Our target was the small ribosomal subunit protein eS24 from a Candidatus Bathyarchaeota archaeon, or possibly one domain of it. Its site combined charged strands with hydrophobic patches on the neighbouring loops and helices. All the structures and binding effects here were inferred by computation, and none was observed experimentally.

The target sequence was: MSKLSIRKVKTLENPLLYRKEYVLAIIHDASSTPSRDTLREEISKQLGVNKDLVVVRKIKTDFGTNVAKVEVHVYDSREKMLEIEPEYILRRNKIIESKK

Our starting binder, an 82-residue miniprotein, was: GSEDIEEAKKIVRKIVRKAKKDKKYKDKEDARKLVKLAKKNPKLIKLVDYVQNLFNGPDDDDDEKDRERIIKLAEEKIKELQ

At the outset, binder helices 2 and 3 lay against the target's Leu16, Leu17 and Ile84, helix 3 also reached Arg19 and Arg57, and helix 4 covered Pro86, Tyr88 and Arg92. At each step, a script mutated the best design so far, which I'll call the parent.

We began with D49W, and predicted binding was greatly reduced. Asp49, on binder helix 3, had formed salt bridges with the target's Arg19 and Arg57 and rested against Ile84. With tryptophan there was no reliable pose, perhaps because the ring had no room.

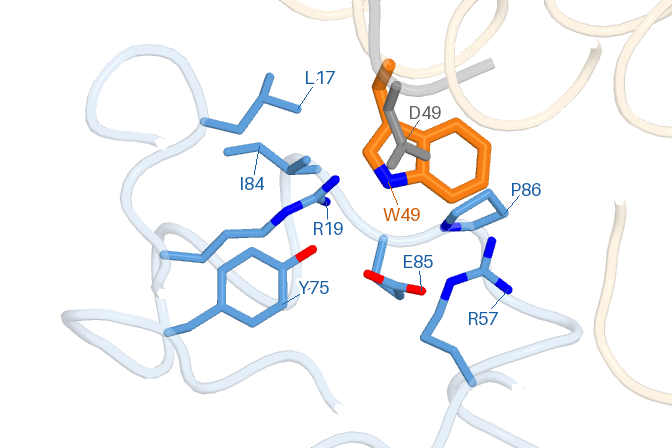
D49W near target Leu17, Arg19, Arg57 and Ile84, with the old side chain gray, the new one orange and target residues blue. Throughout, dashed lines are the polar contacts of just the one model drawn; a bond that most other predictions lack is treated as absent in the text.

The D49A variant's predicted affinity rose above the parent's. Alanine gave up those salt bridges and nestled against the target's Leu17, while the binder's Tyr50 reached Pro86 and its Asn53 hydrogen-bonded to Arg57. A small side chain apparently mattered more here than charge pairing. This became the parent.

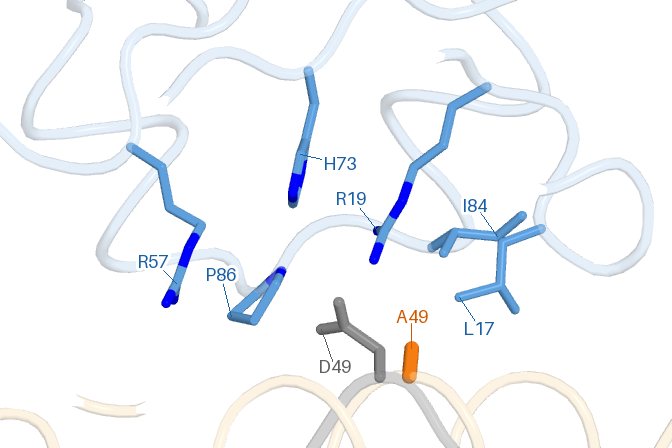
D49A among target Leu17, Arg19, Arg57 and Ile84.

With D63E+D66E, on helix 4, modelled affinity fell sharply. Position 63 lost its salt bridge to the target's Lys58, and position 66 lost its bridge to Arg92, though it stayed against Tyr88. The charges were unchanged, so the extra length may have misplaced them.

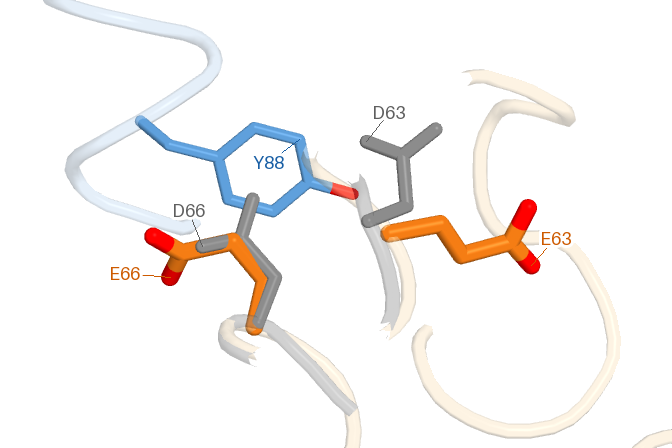
D63E+D66E near target Tyr88, with the old binder laid onto the new pose.

With K24H+N56K+I70D applied, predicted binding was enhanced. On helix 3, Asn56 had only grazed the target's Arg57; lysine paired with Glu21 and hydrogen-bonded to His73, despite the nearby Arg19 and Arg57. On helix 4, Ile70 had leaned on Pro86 and Tyr88; aspartate stayed against Tyr88, hydrogen-bonded to it and paired with Arg57. Loop position 24 made no lasting contact either way. I couldn't divide the credit, and all three mutations went forward.

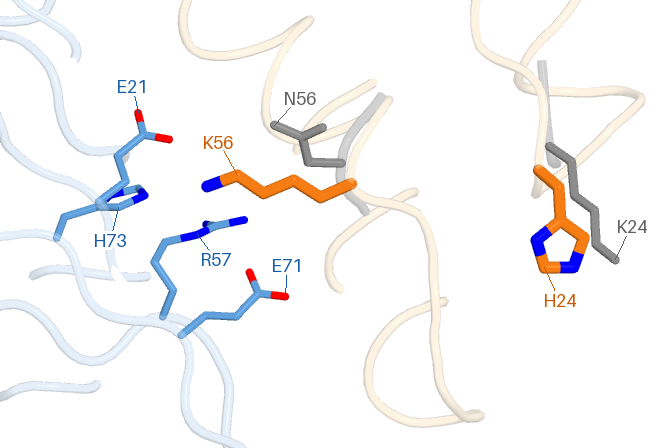
K24H and N56K, with target Glu21, Arg57, Glu71 and His73.

The D60E+D66E+D70N variant's computed affinity sank below the parent's. Binder loop position 60 only brushed the target's Lys60 in either form. Glu66 switched from Arg92 to Arg57 and hydrogen-bonded to Tyr88, while neutral Asn70 surrendered those same bonds. The handover seemingly did not cover the loss.

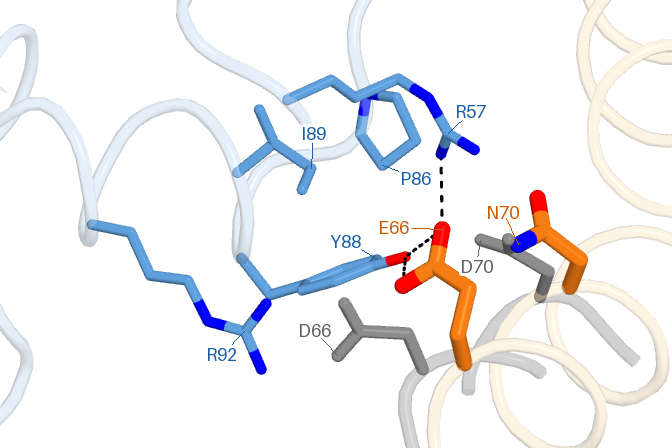
D66E and D70N beside target Arg57, Tyr88 and Arg92.

With D66P+D70S, predicted affinity fell. Pro66 lost the bridge to the target's Arg92 and scarcely met Tyr88, and Ser70 held no lasting contact. Removing both acids plausibly loosened helix 4 from this basic neighbourhood.

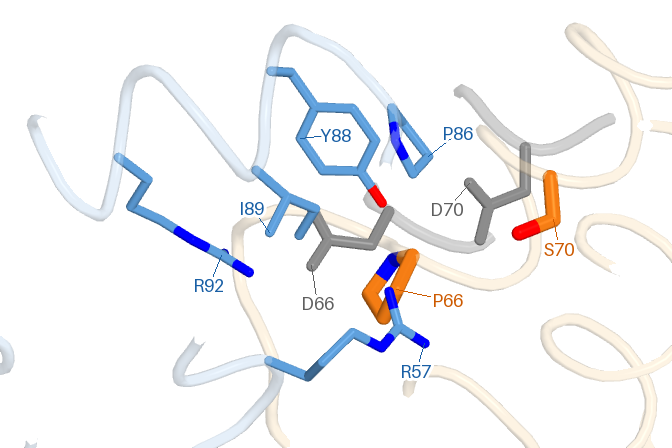
D66P+D70S facing target Arg57, Tyr88 and Arg92.

With A49L+D70I applied, modelled binding was much reduced. No dependable pose replaced the one that had Ala49 on the target's Leu17 and Asp70 on Arg57 and Tyr88. Earlier parents had tolerated Ile70, so I suspected crowding by Leu49.

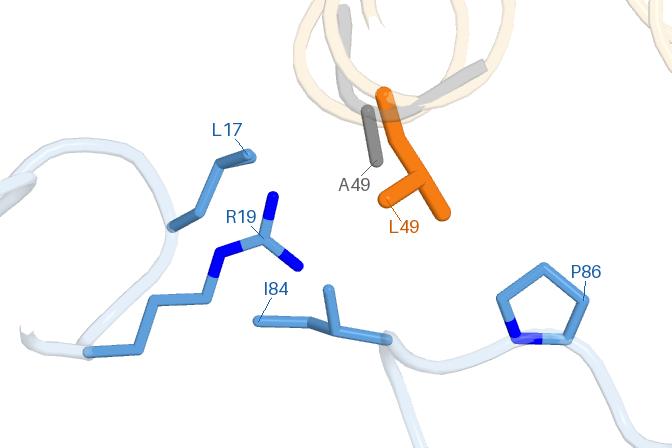
A49L near target Leu17, Arg19, Ile84 and Pro86.

The N53R+D66Q variant's predicted affinity sank far below the parent's. Asn53 had lain against the target's Arg57, whereas arginine went to Pro86, possibly repelled by the like charge. Neutral Gln66 lost the Arg92 bridge and hardly reached Tyr88, and binder residues 70 and 73 stopped packing on that ring too.

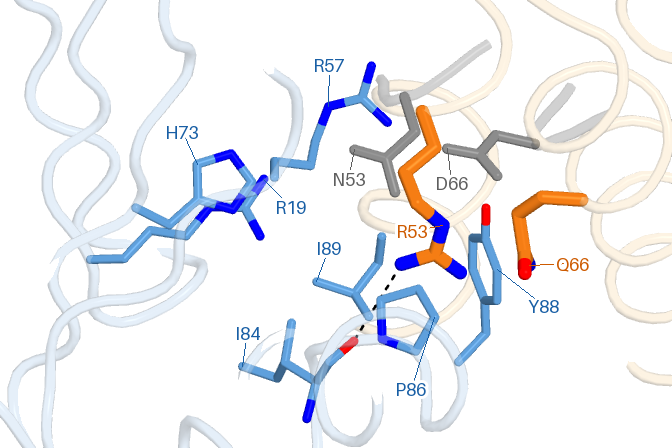
N53R+D66Q with target Arg57, Pro86 and Tyr88.

With A38L+D70W, computed affinity dropped steeply. On helix 2, Ala38 had rested on the target's Leu16; leucine only skimmed Leu16 and Leu17, as binder Lys39 and Ile45 moved onto that patch. Trp70 traded its bonds to Arg57 and Tyr88 for packing on Pro86, and binder Leu73 left Tyr88. The bulky ring may have unseated helix 4.

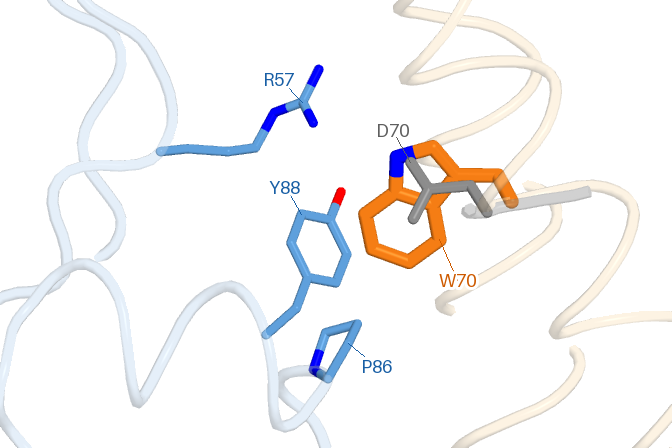
D70W beside target Arg57, Pro86 and Tyr88.

With N53D applied, predicted binding was roughly maintained. Aspartate still lay against the target's Arg57 and added salt bridges to it and Arg19. But it also approached the target's Glu85, and binder Asp59 lost its bridge to Lys58, so gains and costs may have cancelled. We kept the parent.

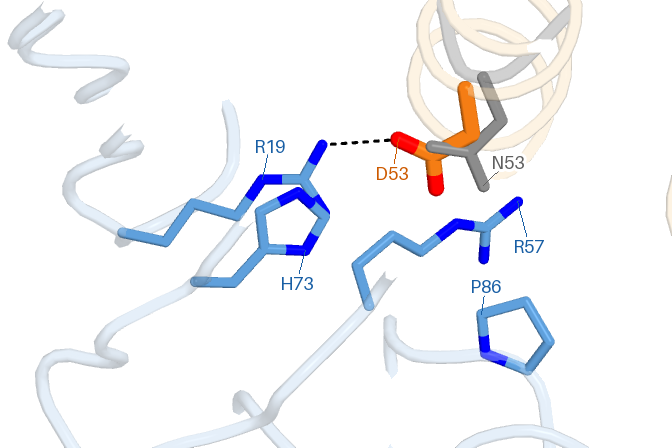
N53D near target Arg19 and Arg57.

The I45F+D60I+L73V variant's modelled affinity fell well below the parent's. On helix 3, Phe45 spread from the target's Ile84 onto Leu16, Leu17 and Glu83. Ile60, in place of an aspartate grazing Lys60, settled on Lys58 and Glu71, while binder Asp59 and Asp63 lost their Lys58 bridges. The shorter Val73 left Tyr88 and scarcely reached Pro86. The new packing apparently could not make up for these losses.

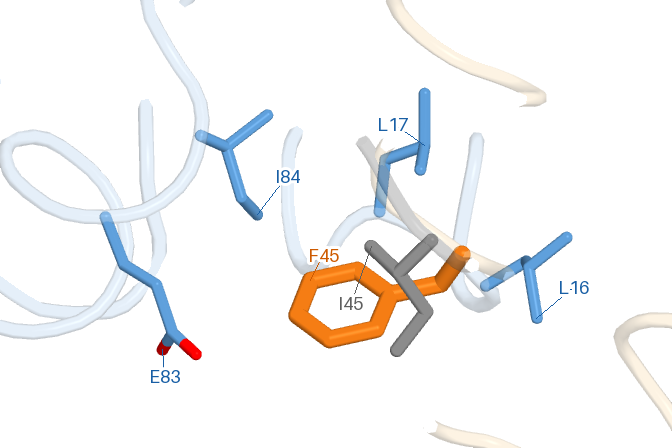
I45F with target Leu16, Leu17, Glu83 and Ile84.

With A49L+D66I+L73I, predicted affinity fell a long way. The parent had held the target's Leu17 through Ala49, Tyr88 and Arg92 through Asp66, and Pro86 and Tyr88 through Leu73. The variant had no trustworthy pose, again consistent with crowding at 49, though the other mutations could have contributed.

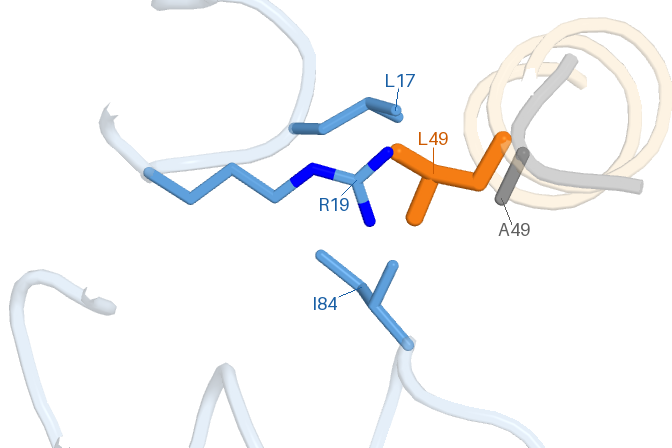
A49L near target Leu17, Arg19 and Ile84, with the variant laid onto the earlier design's pose.

With Q52Y+N53M applied, computed binding was strongly reduced. On helix 3, Gln52 had hydrogen-bonded to the target's Asn14, which tyrosine only brushed, along with Leu17. Met53 lay against Arg57 as asparagine had. Larger, less polar side chains may have suited this polar surface poorly, though the contacts hardly explained so large a drop.

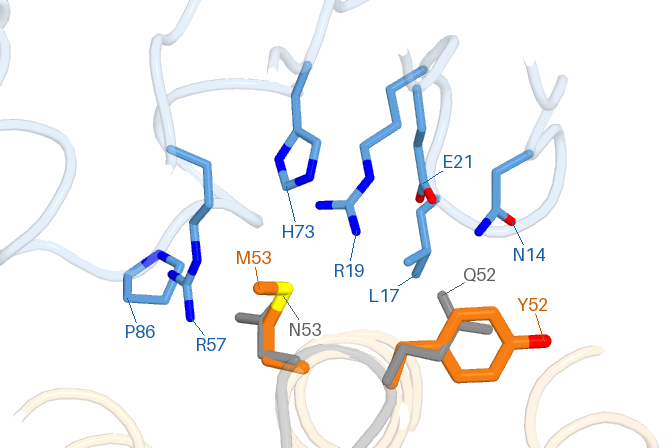
Q52Y+N53M with target Asn14, Leu17 and Arg57.

The A38L+D59E variant's predicted affinity climbed above the parent's. Leu38 again loosened its own hold on the target's Leu16, while binder Lys39 took up Leu16 and Ile45 gained Leu17 and Tyr18. In the binder loop, Asp59 had paired with the target's Lys58 and Lys69 but sat near Glu71. Glutamate kept only Lys69 and escaped that like charge, which may have helped. This became the parent.

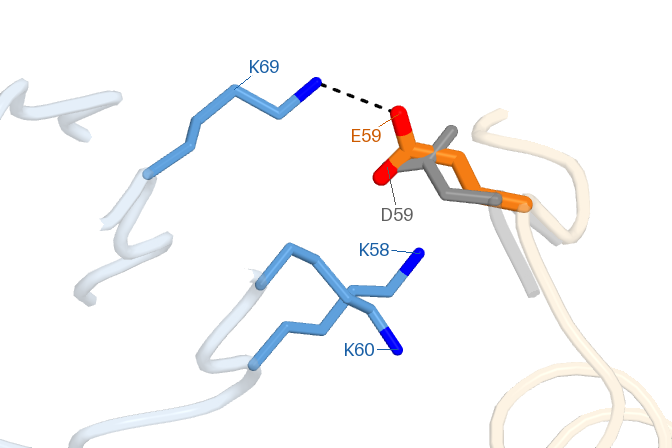
D59E near target Lys58, Lys60 and Lys69.

With D63N+D70H, modelled affinity fell. Asp63 had paired with the target's Lys58 and Lys60, and asparagine held neither. His70 packed against Pro86 and Tyr88 but lost the hydrogen bond to Tyr88. Helix 4 again seemed to need its acids.

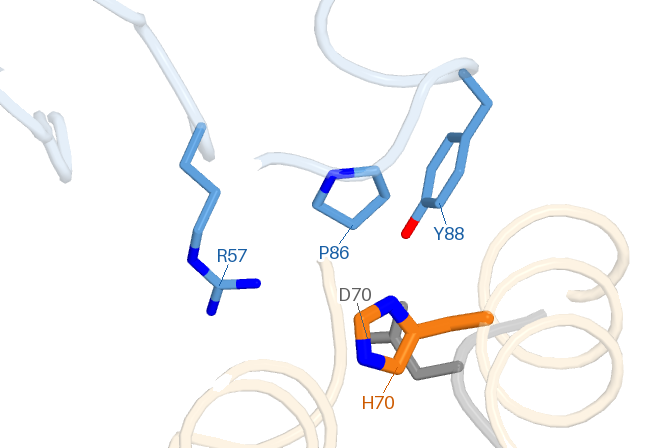
D70H beside target Arg57, Pro86 and Tyr88.

With I45Y applied, predicted binding was reduced. Isoleucine had touched the target's Leu17, Tyr18 and Ile84. Tyrosine added a hydrogen bond to Tyr18 and reached Glu83, but left Leu17. Binder Ala49 also lost Leu17, and Leu73 lost Pro86, suggesting that the ring had nudged the binder out of place.

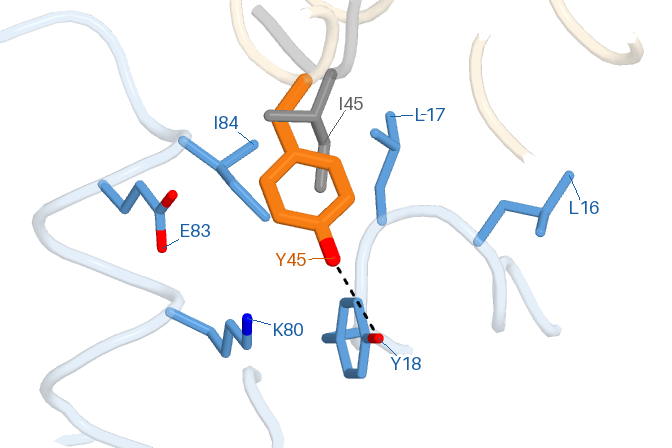
I45Y among target Leu17, Tyr18, Glu83 and Ile84.

The D66N+R69Y variant's computed affinity sank below the parent's. Asn66 kept its contacts with the target's Tyr88, but the salt bridge to Arg92 became a hydrogen bond. Tyr69 lay on Tyr88 as arginine had, without the like charge near Arg92. Any relief was perhaps outweighed by losing the acid.

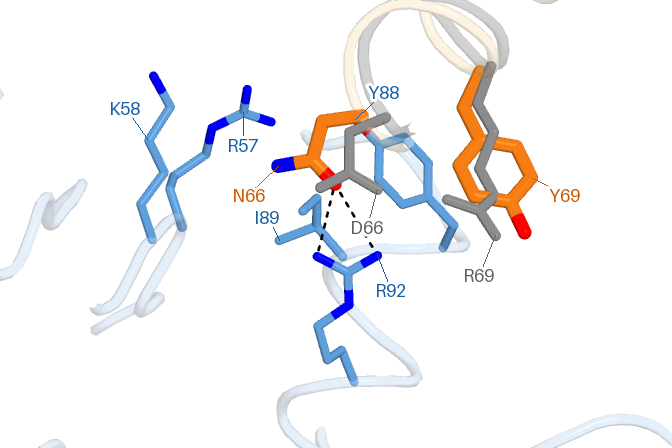
D66N+R69Y facing target Tyr88 and Arg92.

With L38A, predicted affinity stayed about where it was. Alanine returned to the target's Leu16, and binder Val35 and Val48 regained contacts on that patch as Lys39 and Ile45 gave some up. The two arrangements seemed interchangeable, which pointed to D59E as the source of the earlier gain. We kept the parent.

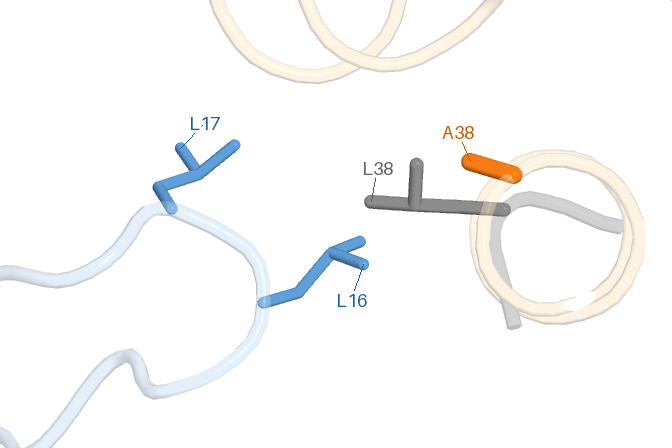
L38A beside target Leu16 and Leu17.

The best design therefore carried K24H+A38L+D49A+N56K+D59E+I70D. It had a confidently modelled interface and was predicted to bind far better than the starting design.

Its sequence was: GSEDIEEAKKIVRKIVRKAKKDKHYKDKEDARKLVKLLKKNPKLIKLVAYVQNLFKGPEDDDDEKDRERDIKLAEEKIKELQ

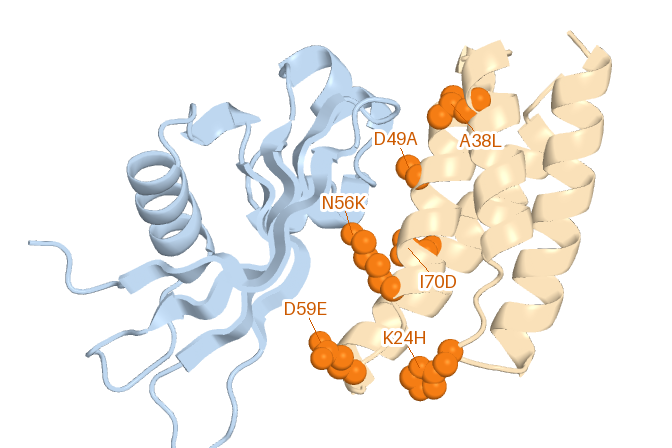
The whole final complex, with the target pale blue, the binder pale orange and the side chains changed from the start as orange spheres.

So what did this target want? On helix 3, the predictions favored a small residue at binder position 49, alanine against the target's Leu17, and isoleucine rather than an aromatic at 45, across Leu17, Tyr18 and Ile84. They favored polar side chains further along: Gln52 for the target's Asn14, asparagine or aspartate at 53 for Arg57, and Lys56 for Glu21, Glu71 and His73. Position 38 accepted alanine or leucine.

Beyond that helix, they favored acids: Glu59 for the target's Lys69, and aspartates at 60 and 63 for Lys60 and Lys58, at 66 for Arg92 and Tyr88, and at 70 for Tyr88. The binder's Leu73 supplied hydrophobic cover for Pro86 and Tyr88. Much of this rested on mutations made together, so the individual preferences remained tentative. The things to avoid, on these predictions, were bulk at 45 and 49, large replacements at 52 and 53, and lengthening or neutralizing the aspartates of helix 4.